# Reading a minibinder's interface with RuvC

The binder covers a patch of helices and loops on RuvC, the crossover junction endodeoxyribonuclease of *Chlorobium phaeovibrioides*. At its center, a helix displays phenylalanine and methionine side chains beside a loop that offers an arginine and exposed backbone. A segment near the target's C-terminus adds further nonpolar surface.

Target sequence: MVVLGIDPGSLATGYGVVSGDGRESFRALSCGLIRLHPRKSHAVRVGEIYRELSELIGELKPDRVAIETAFVGKNVQSALKLGQVRGAIMALSFNSGVPIFEYAPREVKSAVTGRGGAAKEQVAFMVASMLSLSSVPKPFDVTDALGVALCDLLRCGGGQKERQTDMKGSGGGLCGWGDFVRASPDRVL

Starting binder, 92 residues: GRDEKFEKFIENLEYYLKEIEKLSSLMSEEEKKLIKVGRDLLYDNIKDFEKIAEKTGDYSFEAFLAAFPTYAFALNYIFRIYLELLEKKKKQ

Predicted starting complex, target first:
């Protein structure tokens, strides 16, 4: 299953495309930042976000779009502009035939790190961990977008059933436990 | 209290994190920050679980894994950093 995660922002929009097979492995297929040129009109910037995400959807054909709920600061104009970006993304999702799902920041943090109040560095650490990345992507807009995609993948897998230890056998995570033990060959458990 | 598997897990985790600390002179500043972030998160998850277990009465390792299913990814990432540091040490 392929999820396009989006972190819409006032100066830049982060995106991340993640595949997961529901068994404990996740891959980043693409990630990056759509920069909003400050001297272009807001309407032009919204159109550019729409166009770039439309190209990405056409290329990678995600099964789902996941977007973080945006609760903006106290500036009403910034809130309205962000709402227009979000509206464009929703319209794009409908026009592309791809369902869109929203997640609160606490939901993303809880799903990815186990703590709803996690710091952005902790989210970024877990994103790099889950995607087996050699380094942590920057800026946080990118790791936030990857995080919301991972949140969506985890909720789809968890919505089946579970429990028992297992989820996915966390055993898949516990498969890493065997590797953990083997890395200390002189240390008996 | 914790079951035997969970106690052994915690002992191994503490040993492992101490071994990584011995390699701190080989770490970049970014690697030092990543290790600290990961270590603090792993210990926070254990503390949060123990509060849950105090209320539920279930201290089993299986209950911990069910409550924190992404935990193993964090361990594997720190472990990979450790292996890379050991390779650096062998070249010196």
């Amino acid at each position: 299953m392929v999820v396009l995660g989006i972190d819409p922002g006032s100066l830049a929009t982060g995106y991340g495309v993640v595949s997961g097979d529901g068994r404990e492995s996740f891959r980043a297929l693409s990630c990056g930042l759509i920069r909003l040129h400050p001297r272009k009109s807001h309407a032009v910037r919204v159109g550019e976000i729409y166009r770039e995400l439309s190209e990405l959807i056409g290329e990678l054909k995600p099964d789902r779009v996941a977007i973080e709920t945006a609760f903006v600061g106290k500036n009403v104009q910034s809130a309205l502009k962000l709402g227009q970006v979000r509206g464009a993304i929703m319209a794009l999702s409908f026009n592309s035939g791809v369902p869109i799902f929203e997640y609160a920041p606490r939901e993303v943090k809880s799903a990815v790190t186990g703590r709803g109040g996690a710091a952005k560095e902790q989210v970024a650490f877990m994103v790099a961990s889950m995607l087996s990345l050699s380094s942590v992507p920057k800026p946080f807009d990118v790791t936030d977008a990857l995080g919301v995609a991972l949140c969506d993948l985890l909720r789809c897998g968890g919505g089946q059933k579970e429990r028992q230890t297992d989820m996915k056998g966390s055993g898949g995570g516990l498969c890493g436990w065997g590797d953990f033990v083997r890395a200390s060959p002189d240390r008996v458990l | 209290g914790r079951d035997e598997k969970f106690e052994k897990f915690i002992e191994n985790l503490e040993y492992y994190l101490k071994e990584i600390e011995k390699l701190s002179s080989l770490m970049s500043e970014e690697e030092k920050k990543l290790i600290k972030v990961g270590r603090d998160l792993l210990y926070d998850n254990i503390k949060d679980f123990e509060k849950i277990a105090e209320k539920t009465g279930d201290y089993s390792f299986e209950a911990f894994l069910a409550a924190f299913p992404t935990y193993a990814f964090a361990l594997n990432y720190i472990f990979r950093i450790y292996l890379e540091l050991l390779e650096k040490k062998k070249k010196q």

Binder helix 2 lies along target T113, R115 and the helix carrying F125 and M126. Binder helix 4 meets that same helix and reaches target F26 and L154. Each trial mutates the running best and is compared with it. All structures and binding outcomes here come from computation, and none is measured.

## Trial 1: L41Y

L41Y likely makes the binder neither tighter nor looser than the start, according to the prediction. In helix 2, leucine sits against target T113, R115 and M126. Tyrosine trades R115 for Q122 and adds a hydrogen bond to the T113 backbone. The binder also shifts, gaining and losing contacts elsewhere, so the changes may cancel. The start remains the running best.

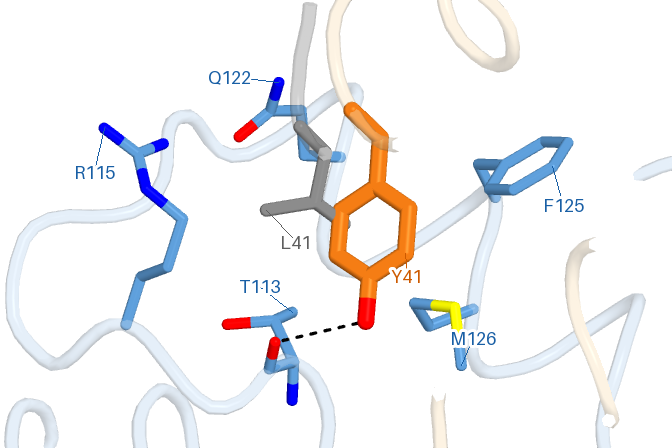
L41Y, with the old side chain in gray, the new one in orange, and target T113, R115, Q122, F125 and M126 in blue. Only one of the repeated predictions is pictured each time, with dashes for its possible hydrogen bonds; a bond that most other predictions lack is treated as absent in the text.

## Trial 2: Y15F

With Y15F, the modelled binder appears to bind the target more tightly. The mutation removes a hydroxyl from helix 1, yet neither ring touches the target consistently. The pose moves and binder L34 leaves target V136, which does not explain the gain. Y15F is carried forward.

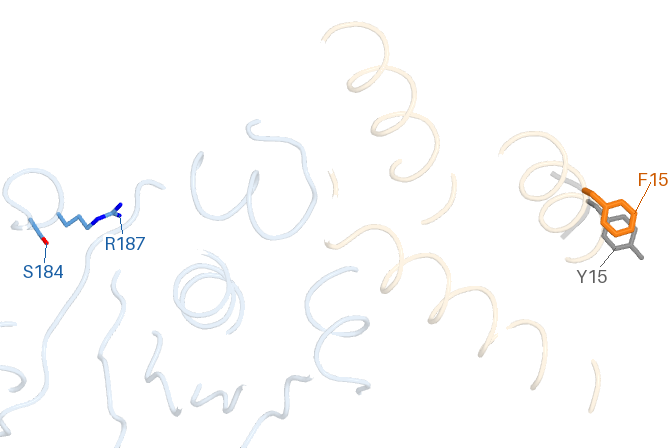
Y15F, shown with target S184 and R187.

## Trial 3: L34H/D44E

Here is the call for L34H/D44E: predicted binding is up. Both positions lie in helix 2. Leucine 34 touches target F125, whereas histidine reaches both F125 and V136. Aspartate 44 rests against target R115, and glutamate, one methylene longer, adds a salt bridge to it and a hydrogen bond to target Q122. The extra reach plausibly helps the charges pair, but the credit cannot be divided between the mutations. Both join the running best.

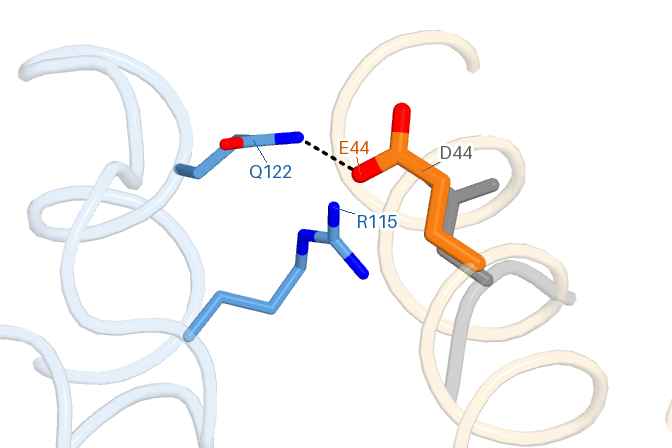
D44E with target R115 and Q122, the old binder overlaid on the new pose.

## Trial 4: E30Q

E30Q is expected to leave binding about level with the running best. Glutamate in helix 2 forms a salt bridge with target K138, which neutral glutamine only grazes. That bridge may be worth little, as is common near solvent, or new contacts from binder K5 and K8 to target W177 may compensate. The binder keeps E30.

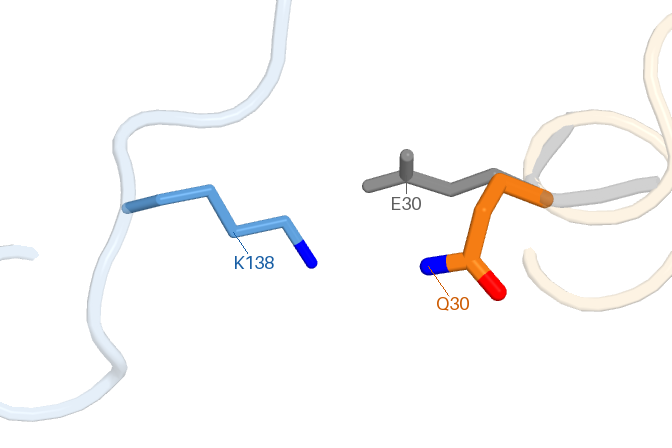
E30Q with target K138, the old binder overlaid on the new pose.

## Trial 5: L75G

With L75G, the binder appears to hold just as tightly in the model. Leucine in helix 4 contacts target L189, while glycine, having no side chain, only brushes target W177 and F180. As the pose adjusts, binder F9, N12 and F15 pick up contacts with the target's C-terminal segment, perhaps offsetting the loss. The mutation is not kept.

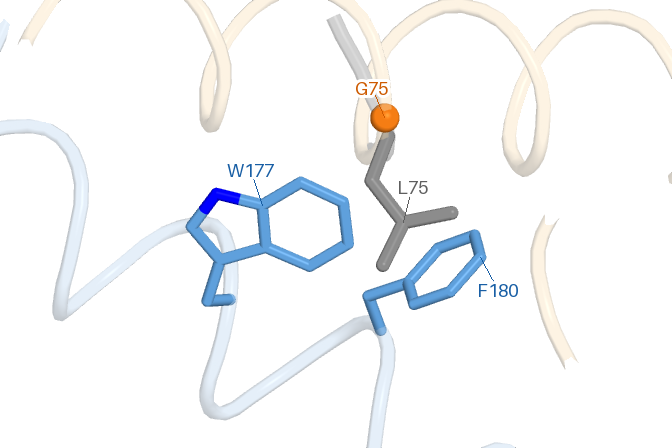
L75G with target W177 and F180, the old binder overlaid on the new pose.

## Trial 6: L41S/N76M

For L41S/N76M, the call is that predicted binding is down. Binder L41 nestles among target T113, R115, Q122 and M126, and the small, polar serine retains only Q122. In helix 4, asparagine 76 scarcely reaches target L189, whereas methionine lies against S170, C175, D179 and F180. Lost packing around position 41 is a plausible cause, although neither mutation is tested alone. Both are dropped.

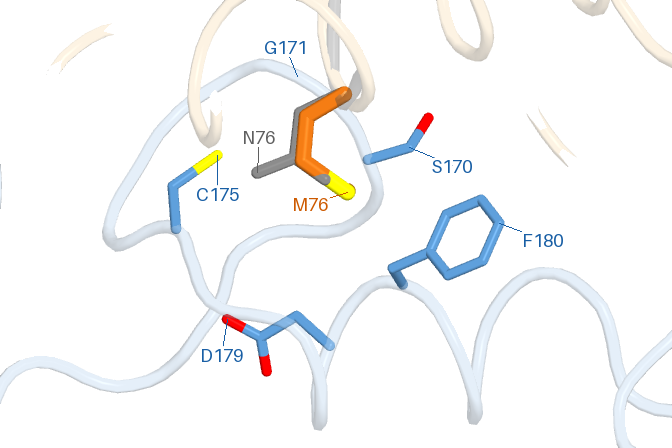
N76M with target S170, G171, C175, D179 and F180, the old binder overlaid on the new pose.

## Trial 7: P69M/R80F

P69M/R80F is predicted to make a far looser binder than the running best. Proline 69, in the loop before helix 4, touches target F180. Arginine 80, within that helix, contacts target S132 and hydrogen bonds to the L133 backbone. The variant cannot be placed reliably on the target, so its contacts are unknown. Methionine could slacken the loop and phenylalanine cannot make arginine's hydrogen bond, so either might contribute. Neither is retained.

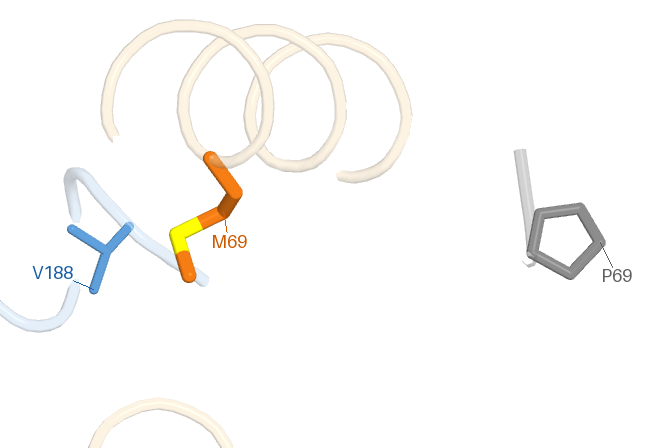
P69M with target V188, the old binder overlaid on the new pose.

## Trial 8: A66V

With A66V, computed binding appears just as tight. Alanine in helix 3 has no lasting contact with the target, and the larger valine merely skims target S170. Contacts rearrange elsewhere, but this position seems too peripheral for a little added bulk to matter. Alanine stays.

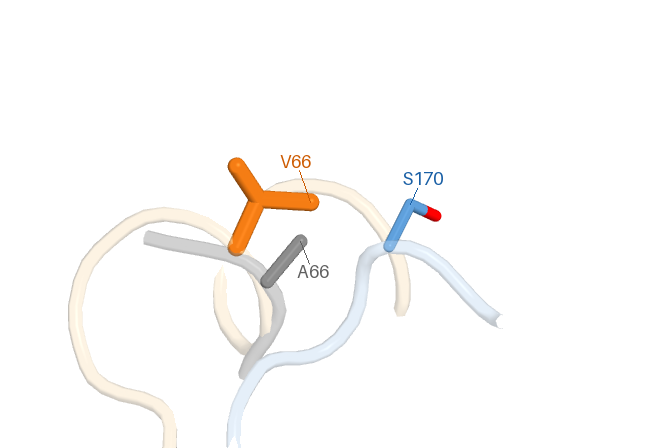
A66V with target S170, the old binder overlaid on the new pose.

## Trial 9: H34W/T70Y

The call for H34W/T70Y is weaker predicted binding. Tryptophan 34 preserves histidine's contacts with target F125 and V136 and adds E121. At the start of helix 4, threonine 70 touches target M130 and hydrogen bonds to the V112 backbone. Tyrosine keeps M130 and gains target F26, L154 and a hydrogen bond to R187, but gives up the backbone bond. Touching more residues need not mean fitting better, though this pair cannot show which mutation is responsible. Both are discarded.

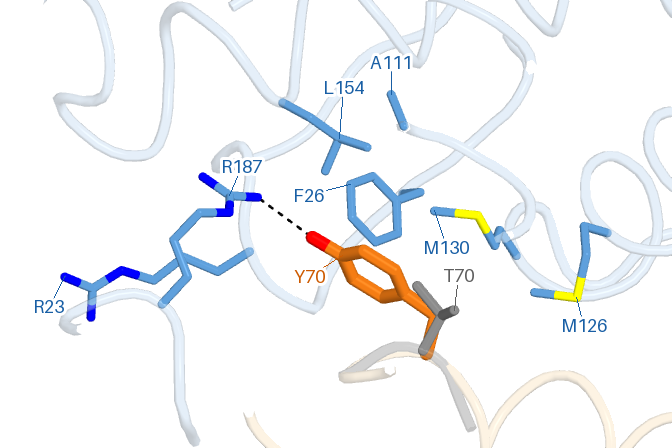
T70Y with target residues including F26, M130, L154 and R187, the old binder overlaid on the new pose.

## Trial 10: H34Q

H34Q likely loosens binding relative to the running best, by the model's estimate. Glutamine touches target F125 and V136 just as histidine does, so the local partners do not explain the decline. The pose shifts, however, separating binder V37 from target E121 and binder L41 from target Q122. Histidine's compact ring may seat helix 2 better than a flexible amide, and it stays.

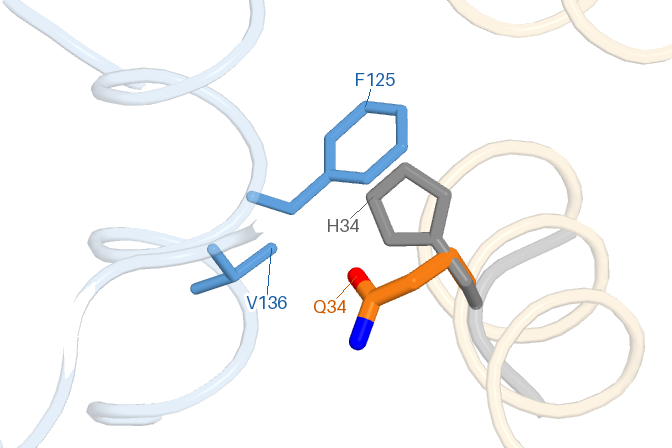
H34Q with target F125 and V136, the old binder overlaid on the new pose.

## Trial 11: F73P

With F73P, the binder is predicted to bind less tightly. Phenylalanine in helix 4 spreads across target F26, S129, M130 and F180, while proline meets only E24 and M130. Binder T70 also loses its hydrogen bond to the target V112 backbone. Proline removes a broad aromatic surface and may distort the start of the helix. The binder keeps F73.

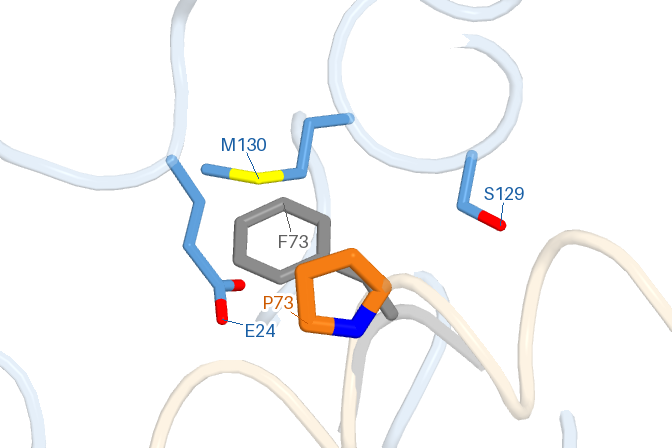
F73P with target E24, S129 and M130, the old binder overlaid on the new pose.

## Trial 12: L41Y

Here is the call for L41Y on the present running best: predicted binding is sharply down. Leucine contacts target T113, R115, Q122 and M126, but with tyrosine no dependable arrangement of the complex emerges. The same mutation is neutral in trial 1, before Y15F and L34H/D44E. Those changes may seat helix 2 in a way that leaves less room for a large ring, a reminder that tolerance depends on the surrounding sequence. Leucine stays.

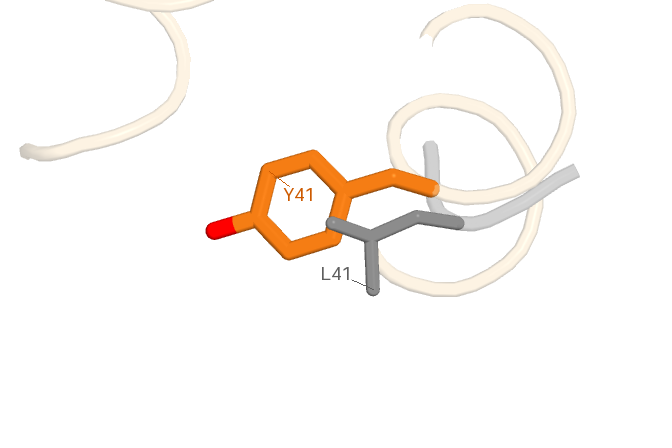
L41Y, the old binder overlaid on the new pose, with no target residue near enough to draw.

## Trial 13: T70Y

T70Y alone is expected to make the binder looser than the running best. Tyrosine lies against target M130, L154 and W177, and threonine's hydrogen bond to the target V112 backbone again disappears. This mutation thus suffices for a decline like that in trial 9, probably because tyrosine holds its hydroxyl too far out to replace threonine's. The effect of H34W alone remains unknown. Threonine is retained.

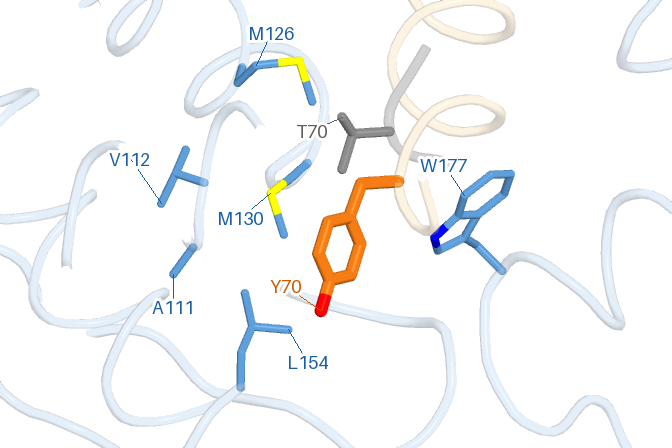
T70Y with target A111, V112, M126, M130, L154 and W177.

## Trial 14: H34Q/F73Y

With H34Q/F73Y, the modelled binder appears to bind far less tightly. Glutamine 34 still touches target F125 and V136, and binder V37 and L41 lose the same contacts as in trial 10. Tyrosine 73 keeps target F26, S129 and M130 but exchanges F180 for S170. The drop exceeds that of H34Q alone, suggesting an added cost from F73Y in this combination, perhaps from placing a hydroxyl in largely nonpolar surroundings. Neither mutation is kept.

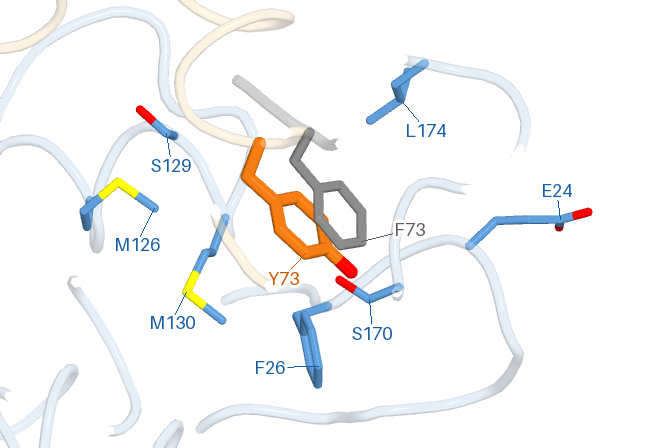
F73Y with target residues including F26, S129, M130 and S170, the old binder overlaid on the new pose.

## Trial 15: F9Y

For F9Y, the call is that predicted binding is flat. Neither ring at this helix 1 position makes a persistent target contact here, so the hydroxyl probably has little to act on. Binder E44 loses its hydrogen bond to target Q122 without evident cost, as it also does in trial 5. The running best is unchanged.

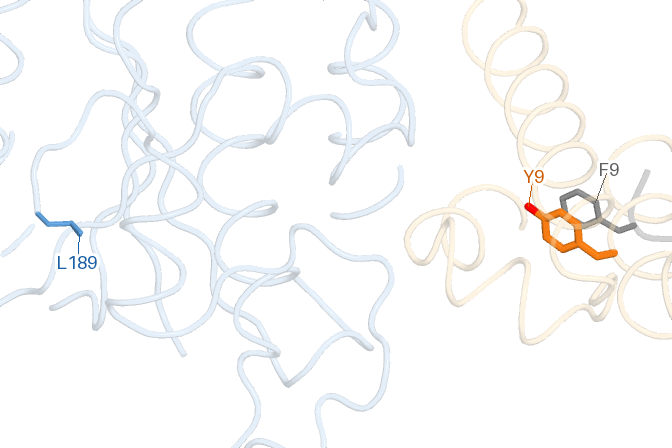
F9Y, shown with target L189.

## Trial 16: L75A/F79R

L75A/F79R likely makes a tighter binder than the running best, according to the prediction. In helix 4, leucine 75 touches target L189 and phenylalanine 79 has no stable partner. Afterward, alanine sits against target F180, and arginine against F180 and A183. In the shifted pose, binder F9 meets target W177, binder Y16 meets target F180, and binder N76 hydrogen bonds to the target G176 backbone.

Alanine may leave room for the target's aromatic ring while arginine's long side chain flanks it. Shrinking position 75 to glycine is neutral in trial 5, but that does not isolate either of these mutations. Both are carried forward.

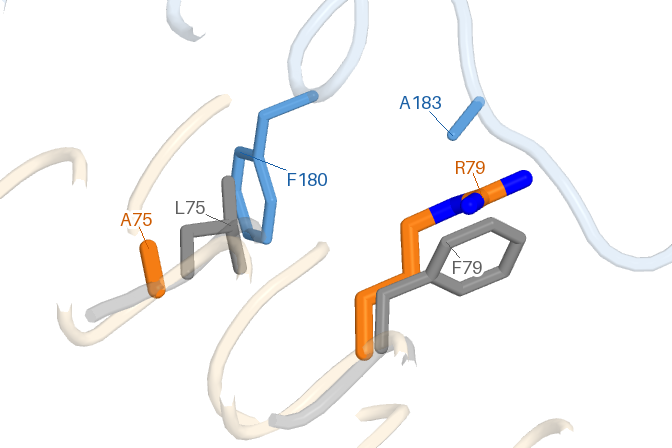
L75A/F79R with target F180 and A183, the old binder overlaid on the new pose.

## Trial 17: Y71M

With Y71M, the binder appears to bind just as tightly in the model. Tyrosine in helix 4 makes no regular target contact, whereas flexible methionine reaches target T113 and M126. Binder K8 and N12 also gain contacts, but binder F9, F68 and F73 lose theirs with target W177, G114 and E24, respectively. The exchange may simply balance, and tyrosine stays.

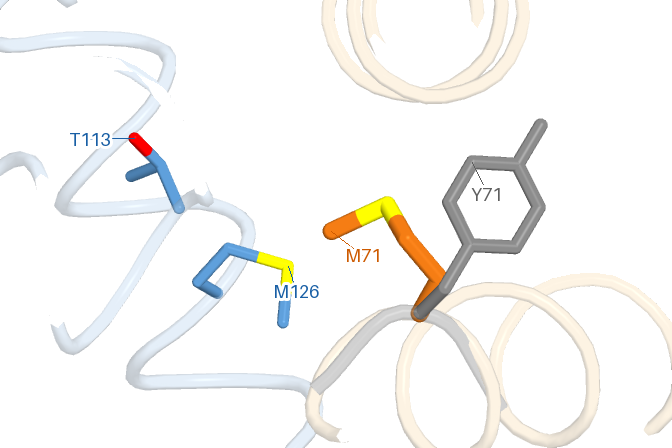
Y71M with target T113 and M126.

## The best design

The overall best carries Y15F/L34H/D44E/L75A/F79R. Its predicted binding is far better than the start's, and its interface is modelled with confidence.

Final sequence: GRDEKFEKFIENLEFYLKEIEKLSSLMSEEEKKHIKVGRDLLYENIKDFEKIAEKTGDYSFEAFLAAFPTYAFAANYIRRIYLELLEKKKKQ

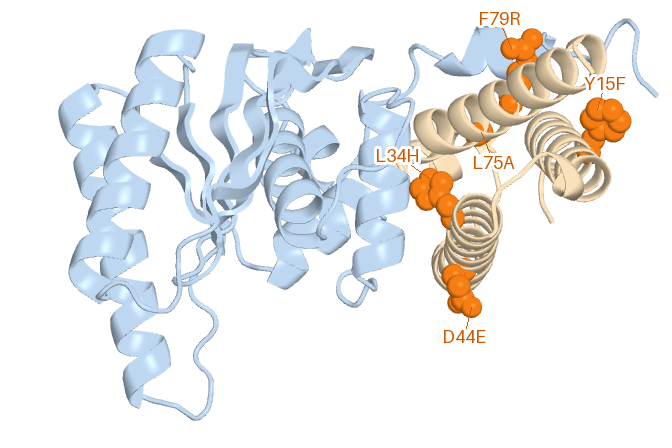
The whole final complex, with the target in pale blue, the binder in pale orange, and side chains that differ from the start as orange spheres.

## What this target wants from a binder

Along binder helix 2, the predictions favor moderately sized packing residues supported by polar contacts. Histidine at 34 suits target F125 and V136, and leucine at 41 fits among target T113, R115, Q122 and M126. Acidic side chains at binder 44 and 48 pair with target R115, with the glutamate at 44 tested only alongside L34H. Binder N45 hydrogen bonds to the target T113 backbone.

Along binder helix 4, they favor a short hydrogen-bonding threonine at 70 for the target V112 backbone, and phenylalanine at 73 against target F26 and M130. Binder Y77 and I78 cover target F125. Alanine at 75 and arginine at 79, favored as a pair, meet target F180 together with binder helix 1. Phenylalanine is also preferred at binder 15, for reasons the contacts do not reveal.

In the binder, the predictions argue against glutamine at 34, tyrosine at 70, proline at 73, and tyrosine at 41 once Y15F/L34H/D44E is present. They also disfavor L41S/N76M, P69M/R80F and adding F73Y to H34Q. Across these trials, they favor side chains that fit and preserve the central contacts over ones that merely touch more of the target.